The binder covers a largely helical surface of its target, a PucR C-terminal helix-turn-helix domain-containing protein from Streptomyces, where an exposed tyrosine and a valine lie among acidic and basic side chains. The binder is a 121-residue nanobody. All structures and binding effects here come from computation, not measurement.

Target: MTAPTSLNTALAQARHALAAAPAPAPPVAGLRDLGGLALLLAGVPADVRDVYRTTVLGPLPGAGRGSGAMLLETLEVFLAHDCSWTRTAEALHIHVNTVHYRVERIEVLTGRDLSRPDDRVDLRAALLCR

Starting nanobody: QVQLVESGGALVQPGGSLRLSCAASGFTVRSNSMRWYRQAPGKEREWVAGILPNTDITKYEDSVKGRFTISRDDARNTVYLQMNSLKPEDTAVYYCAKTDPSDGDYPTGYWGQGTQVTVSS

The two are predicted to dock like this:
């Protein structure tokens, strides 16, 4: 099974699953009270979220010797700081060279390019599907 | 045995251009993460650019983005760093490095000897 290569592919899969889901759609007022992407994903069945998450993150969560948790935290912080090397280093209290190294490991493990908006959205969505 | 040999460092004027080479042996550059670092006198070694394995995806430190280009030649097993619009603050010893996915937070054990780049009038 090949991993999805873009947000469009992942969104098409998520939209298809939402159309097939038996649960009722959330009320419109509830949608306005929740974050957009997290709200969309809350209606996706757990099986579909699990397939999406494992497809996008690949071996990242299981990276050897427990480094998967560290890399996932770094990914979350990096995305939260607009993919800024320096702000991520400050937020994690680590050297900026370490951020560059960890981000490279994330990209190699996931096959994603964090300089691309489509890949950033896929990674953020996959993190929300945990 | 893994070896990395940097070359192409020179004295150039500000605004000039220079291409560095990193000849690799003992492994295939295409299947490995390859990086350039630099170290100015009295400063820590800093990451400059990287190219991801088996892709054309390249990454750059903010201060060199738009001026430097990393590339590789699979047939020659060589990595390049094209440096344009050079500034005096680019003066440093430049190192090529190979990373191992099993490494911790920093690449270990696979560095070249470095090549000196000096940018001055």
């Amino acid at each position: 099974m090949t991993a999805p290569t873009s947000l469009n592919t992942a969104l098409a899969q998520a939209r298809h699953a939402l159309a097939a889901a038996p649960a009722p759609a959330p009320p419109v007022a509830g949608l306005r009270d929740l974050g957009g992407l997290a709200l969309l994903l809350a209606g996706v069945p757990a099986d579909v979220r699990d397939v999406y998450r494992t497809t996008v993150l690949g071996p990242l969560p299981g990276a050897g010797r427990g480094s998967g948790a560290m890399l996932l935290e770094t990914l979350e912080v990096f995305l939260a700081h607009d993919c800024s090397w320096t702000r991520t280093a400050e937020a994690l209290h680590i050297h900026v060279n370490t951020v560059h190294y960890r981000v490279e490991r994330i990209e190699v493990l996931t096959g994603r390019d964090l300089s691309r908006p489509d890949d950033r959205v896929d990674l953020r969505a996959a993190l929300l599907c945990r | 045995q893994v070896q990395l040999v940097e070359s192409g460092g020179a004295l150039v004027q500000p605004g000039g251009s220079l291409r560095l080479s990193c000849a690799a042996s003992g492994f295939t550059v295409r299947s490995n993460s390859m990086r350039w670092y630099r170290q100015a006198p009295g400063k820590e070694r800093e990451w400059v650019a990287g190219i991801l394995p088996n892709t054309d995806i390249t990454k750059y430190e903010d201060s060199v983005k738009g001026r430097f280009t990393i590339s590789r030649d699979d047939a020659r097993n060589t990595v390049y760093l094209q440096m344009n619009s050079l500034k005096p603050e680019d003066t440093a010893v430049y190192y090529c490095a190979k990373t191992d996915p099993s490494d911790g937070d920093y690449p270990t054990g696979y560095w070249g000897q470095g090549t000196q780049v000096t940018v001055s009038s």

Numbering is sequential along each chain, not by an antibody scheme, and residues belong to the binder unless marked as the target's. Each step alters the parent sequence, the best design so far.

Step 1. In CDR3, Thr99 rests on target Tyr101, while Asp105 touches target Thr98 and forms a salt bridge with target Arg102. Is the T99N/D105F variant predicted to bind worse?

Result: Yes, far worse. No reliable pose emerges. Losing the salt bridge may contribute, but the two substitutions are not separated.

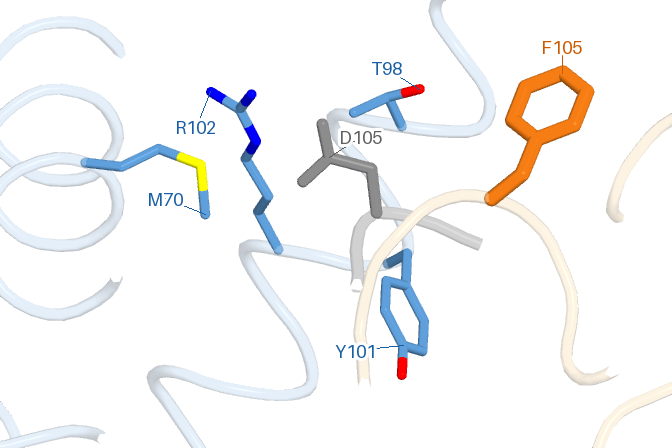
D105F laid onto the parent's pose, with the old side chain gray, the new one orange, and target Met70, Thr98, Tyr101 and Arg102 blue. The close-ups each come from a single predicted structure, whose polar contacts are dashed; the description keeps to bonds found in a majority of the models.

Step 2. D105Y alone replaces the aspartate paired with target Arg102. In what direction, if any, does it move predicted binding?

Result: Sharply downward. The binder cannot be placed with confidence, probably because a bulky, neutral ring cannot stand in for a carboxylate beside arginine.

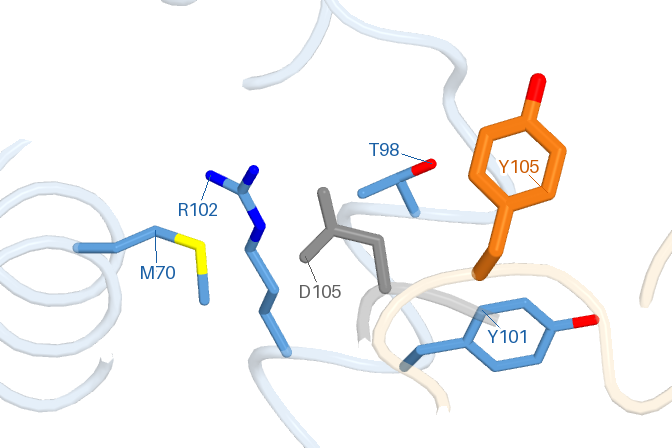
D105Y with target Met70, Thr98, Tyr101 and Arg102.

Step 3. D100R reverses the charge of a CDR3 residue whose backbone hydrogen-bonds to target Tyr101. Does it enhance modelled binding?

Result: No, it reduces it, and the pose is uncertain. A backbone contact does not explain this side-chain preference; loop shape or charge may matter.

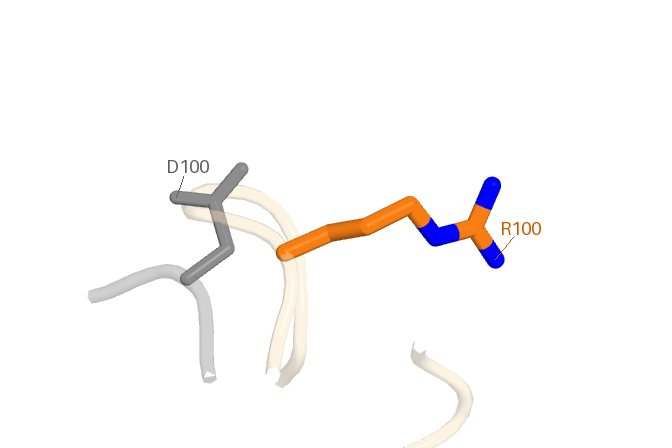
D100R, with no target residue near enough to draw.

Step 4. T99A shortens the threonine lying against target Tyr101. Is the binder expected to bind better?

Result: No, about the same, so Thr99 stays. Alanine only grazes the ring, while Leu52 gains contact with target Glu104. Threonine's packing seems dispensable.

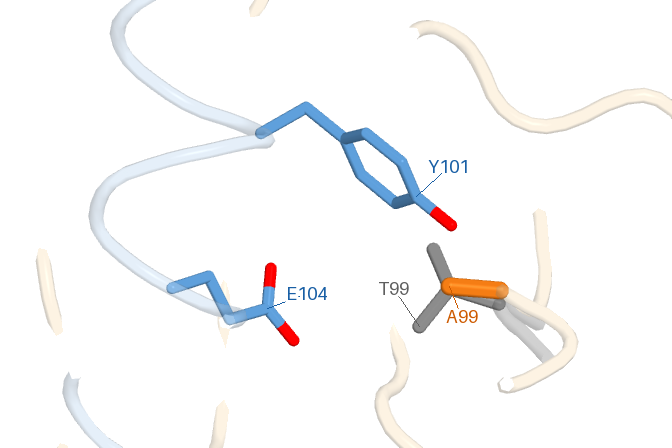
T99A with target Tyr101 and Glu104.

Step 5. In CDR1, Ser33 hydrogen-bonds to target Glu104, and Arg35 forms a salt bridge with it while touching target Tyr101. Ile57 in CDR2 meets target Asp113, and Tyr106 in CDR3 skims target Asn97 and Tyr101. Is S33G/R35V/I57T/Y106N a predicted improvement?

Result: No, a large setback, with no dependable pose. Removing both polar partners of target Glu104 is a plausible cause, though not an isolated one.

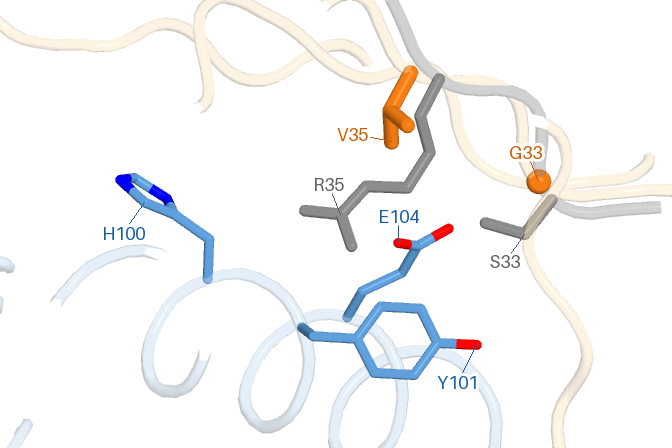
R35V and S33G with target His100, Tyr101 and Glu104.

Step 6. D105W puts tryptophan where aspartate meets target Thr98 and Arg102. Does it outperform the parent sequence in computed binding?

Result: No, it underperforms, and its placement is unresolved. Every aromatic tried here accompanies a loss, suggesting that a small acid suits the site.

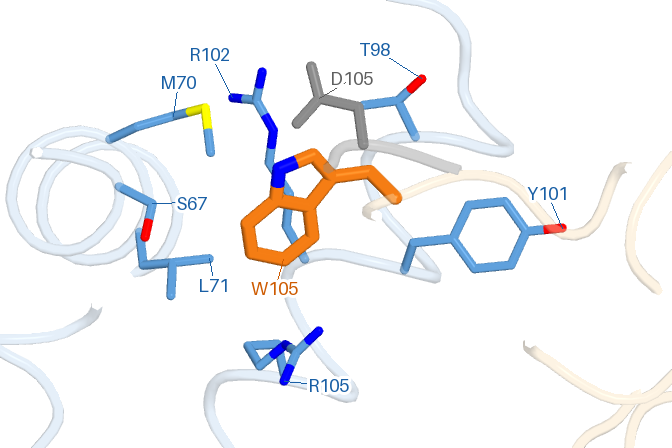
D105W with target Met70, Thr98, Tyr101, Arg102 and Arg105.

Step 7. P101L replaces a CDR3 proline that only brushes target Arg105. Is this variant predicted to bind worse?

Result: No, better, and it becomes the parent sequence. Leu101 packs against target Tyr101, Glu104 and Val108, probably burying surface that proline leaves open. The backbone hydrogen bond to target Tyr101 shifts from Asp100 to Ser102, and Asp105 leaves target Thr98.

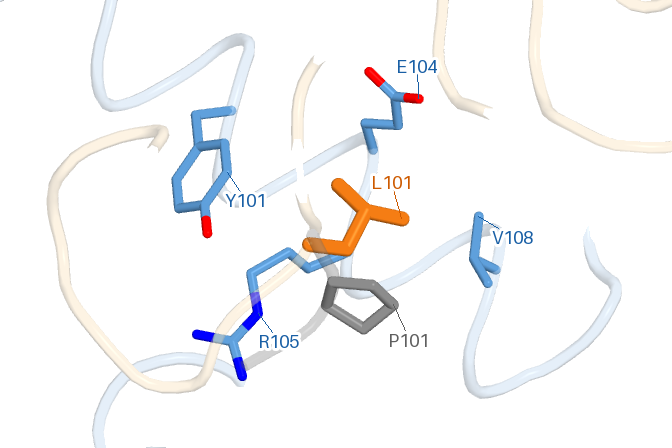
P101L with target Tyr101, Glu104, Arg105 and Val108.

Step 8. T99V/L101R/Y106K/P107Y reworks CDR3 around target Tyr101, which Leu101 and Pro107 press against and Tyr106 lightly touches, with Thr99 also in contact. Which way, if any, does predicted binding move?

Result: Steeply downward, without a trustworthy pose. The added positive charges may be repelled by target Arg102 and Arg105, although disrupted packing could also be responsible.

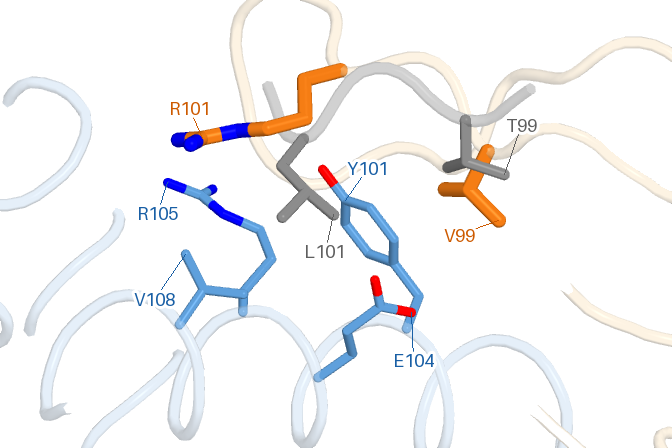
L101R and T99V with target Tyr101, Glu104, Arg105 and Val108.

Step 9. Ile57 contacts target Asp113, and Leu101 covers target Tyr101, Glu104 and Val108. Asp105 meets target Met70 and Arg102, while Tyr106 skims target Tyr101. Does I57L/L101G/D105S/Y106I enhance modelled binding?

Result: No, it greatly reduces it. Leu57 keeps its contact, but Gly101 scarcely reaches target Tyr101, and Ser105 and Ile106 merely graze target Thr98. The combined loss of leucine packing and the salt bridge is a likely cause.

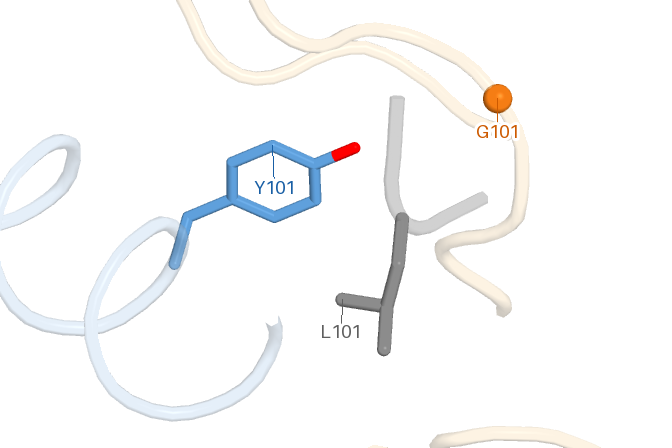
L101G with target Tyr101, the old binder laid onto the new pose.

Step 10. I57F enlarges the CDR2 side chain resting on target Asp113. Is the binder expected to bind better?

Result: No, worse. Phe57 spreads over target Gly111, Arg112 and Asp113, and both Trp47 and Lys59 gain contact with target Trp85. These added contacts do not explain the decline.

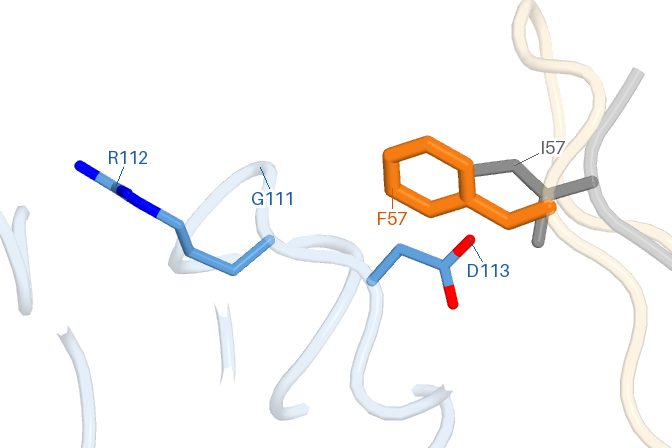
I57F with target Gly111, Arg112 and Asp113.

Step 11. Ile57 sits against target Asp113. Asp103 in CDR3 touches target Gly64 and holds target Arg105 through a salt bridge and a backbone hydrogen bond. Is I57H/D103H predicted to improve on the parent sequence?

Result: No, it falls far behind. His57 retains its contact, but His103 instead makes a backbone bond to target Tyr101, and Ser102 loses its backbone bonds to the target. The missing charge pair and rearranged loop may both count.

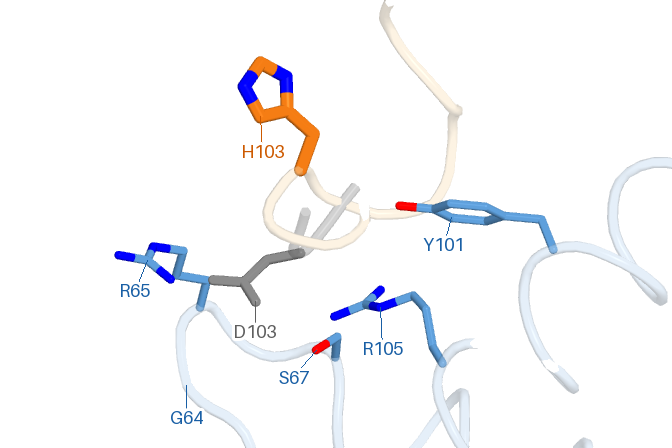
D103H with target Gly64, Arg65, Ser67, Tyr101 and Arg105.

Step 12. In CDR2, Leu52 lies across target Glu104, Glu107 and Val108, and Ile57 against target Asp113. Does L52T/I57F outperform the parent sequence in computed binding?

Result: Yes, and both substitutions are carried forward. Thr52 packs only against target Glu104, while Phe57 reaches target Glu107 as well as Gly111, Arg112 and Asp113. Since I57F alone does worse, the smaller threonine may give the ring room to settle. L52T alone is untested.

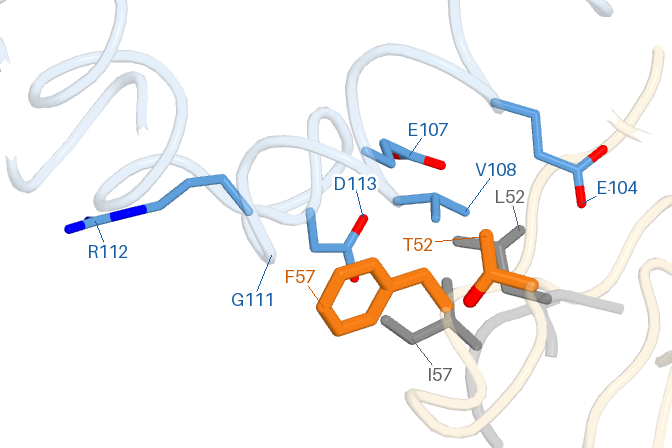
L52T and I57F with target Glu104, Glu107, Val108, Gly111, Arg112 and Asp113.

Step 13. In CDR3, Thr99 now only brushes target Tyr101, to which Ser102 makes a backbone bond. Gly104 skims target Tyr101 and Arg105, and Gly109 has no lasting contact. Is T99L/S102A/G104S/G109A predicted to bind worse?

Result: No, better, and all four join the parent sequence. Their contacts are unchanged, and Leu101 loses a contact with target Arg105, so the interface offers no clear explanation. Replacing flexible glycines might steady the loop.

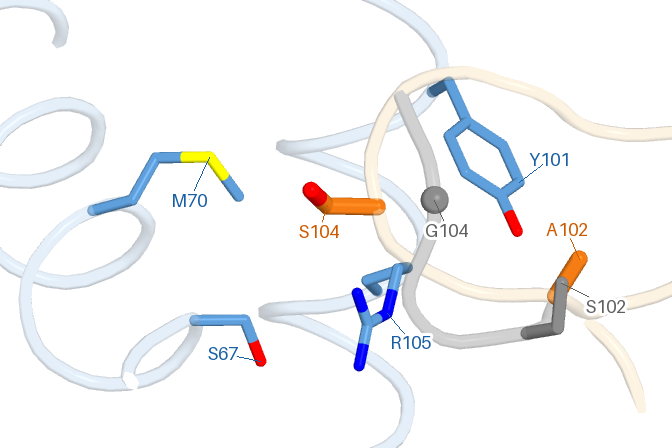
G104S and S102A with target Ser67, Met70, Tyr101 and Arg105.

Step 14. Thr58 in CDR2 lightly touches target Asp113 and Ser115, as Ser104 does target Tyr101 and Arg105. In what direction, if any, does T58H/S104Q move predicted binding?

Result: Downward. His58 grazes only target Ser115, Gln104 adds faint contacts with target Ser67 and Met70, and Asp105 slips off target Thr98. Larger side chains may fit these edges poorly.

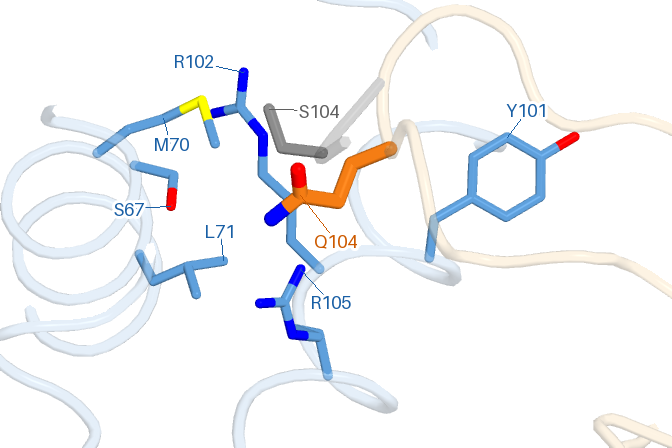
S104Q with target Ser67, Met70, Tyr101 and Arg105.

Step 15. Thr52 touches target Glu104 and now hydrogen-bonds to target Glu107, while Ala102 makes a backbone bond to target Tyr101. Tyr106 and Thr108 in CDR3 have no stable contacts. Does T52L/A102S/Y106N/T108P enhance modelled binding?

Result: No, it reduces it. Leu52 touches both glutamates without the hydrogen bond, Ser102 only brushes target Arg105, and Phe57 loses target Glu107. This fits the idea that leucine crowds Phe57, though the CDR3 changes may contribute.

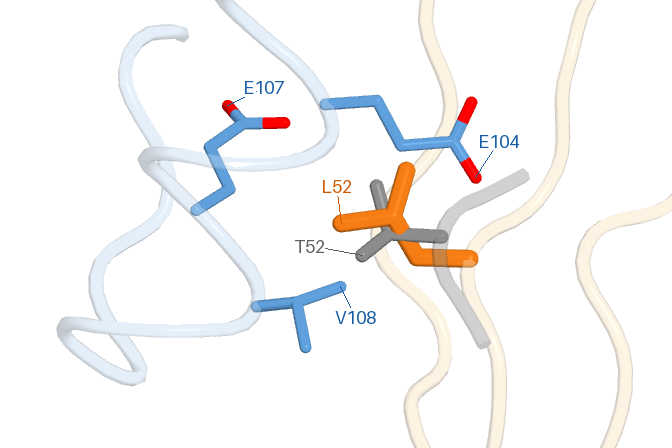
T52L with target Glu104, Glu107 and Val108.

Step 16. S33D replaces the serine that hydrogen-bonds to target Glu104. Is the binder expected to bind better?

Result: No, far worse, and no convincing pose is found. Aspartate probably exchanges a hydrogen bond for repulsion between two acids.

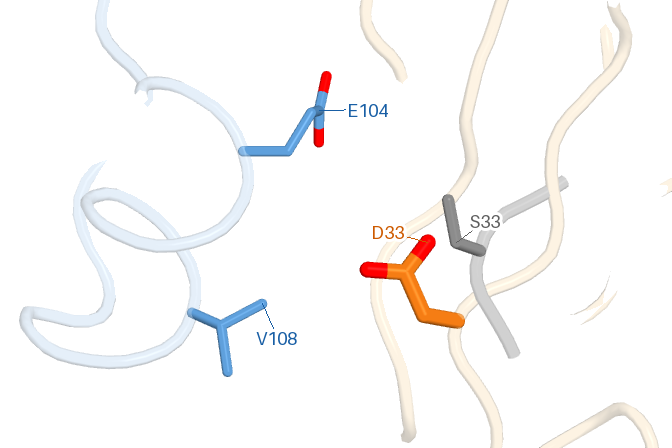
S33D with target Glu104 and Val108.

Step 17. Ile51 in CDR2 skims target Glu104, and Thr52 engages target Glu104 and Glu107. Ala102 bonds to target Tyr101, and Ser104 brushes target Tyr101 and Arg105. Is I51K/T52K/A102F/S104K a predicted improvement?

Result: No, a large setback, with no reliable placement. Despite the nearby glutamates, the longer side chains may crowd the interface or distort the loops; no single substitution can be blamed.

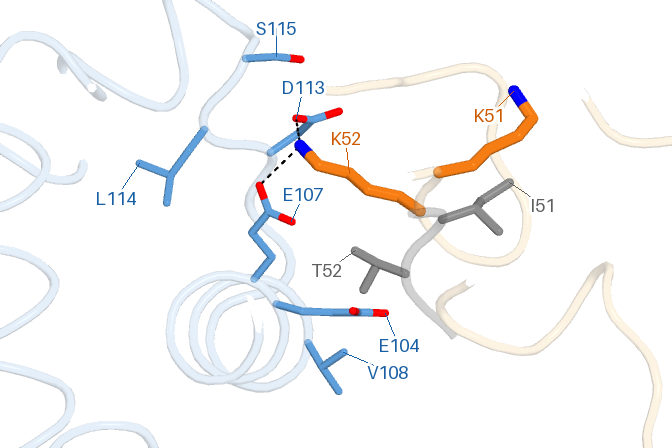
T52K and I51K with target Glu104, Glu107, Val108 and Asp113.

Step 18. P53K replaces the CDR2 proline nestled against target Glu104 and Val108. Does it outperform the parent sequence in computed binding?

Result: No, it underperforms by a wide margin. Lys53 keeps only the contact with target Val108 and forms no salt bridge. Proline's compact, rigid ring probably suits both the valine and the loop's shape.

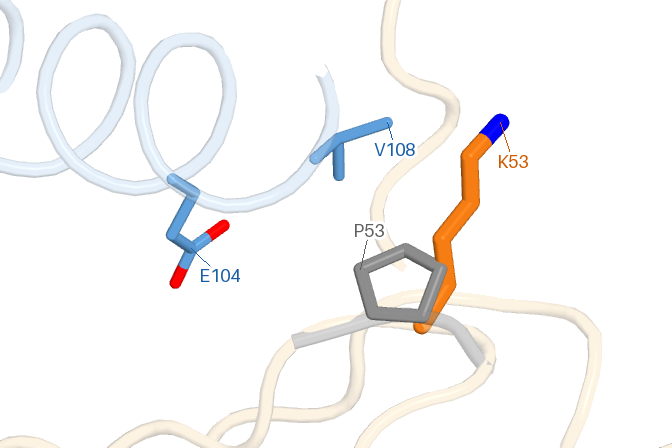
P53K with target Glu104 and Val108.

The best design comes from step 13. It carries L52T, I57F, T99L, P101L, S102A, G104S and G109A, has a confidently modelled interface, and is predicted to bind far better than the starting nanobody.

Final nanobody: QVQLVESGGALVQPGGSLRLSCAASGFTVRSNSMRWYRQAPGKEREWVAGITPNTDFTKYEDSVKGRFTISRDDARNTVYLQMNSLKPEDTAVYYCAKLDLADSDYPTAYWGQGTQVTVSS

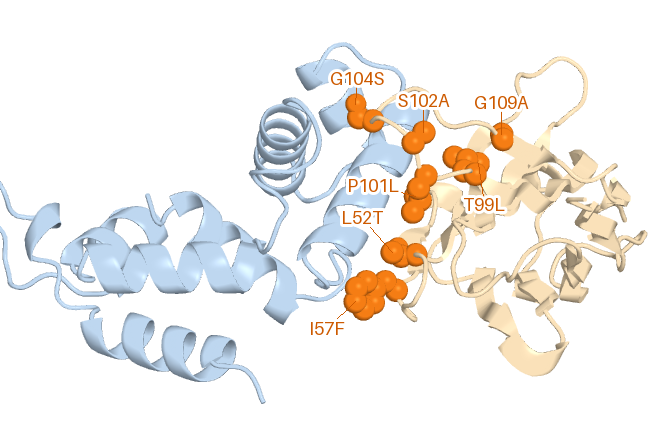
The final complex, with the target pale blue, the binder pale orange, and side chains that differ from the start as orange spheres.

The predictions favor precisely placed polar partners: Ser33 and Arg35 for target Glu104, Thr52 and Lys59 for target Glu107, and Asp105 for target Arg102. Keeping Asp103 also appears prudent. Nonpolar packing completes the interface, with Leu101 and Pro107 on target Tyr101, Pro53 on target Val108, and framework Trp47 on target Trp85 and His100. Phe57 is favored on the target's Gly111 to Asp113 loop when threonine occupies position 52.

The predictions argue against an acid at binder position 33, aromatics at 105, arginine at 100, lysine at 53, and leucine at 52 alongside Phe57. Variants with several added positive charges also fare badly. Overall, they favor keeping the charge pairs intact and adding hydrophobic bulk only where neighboring side chains leave room.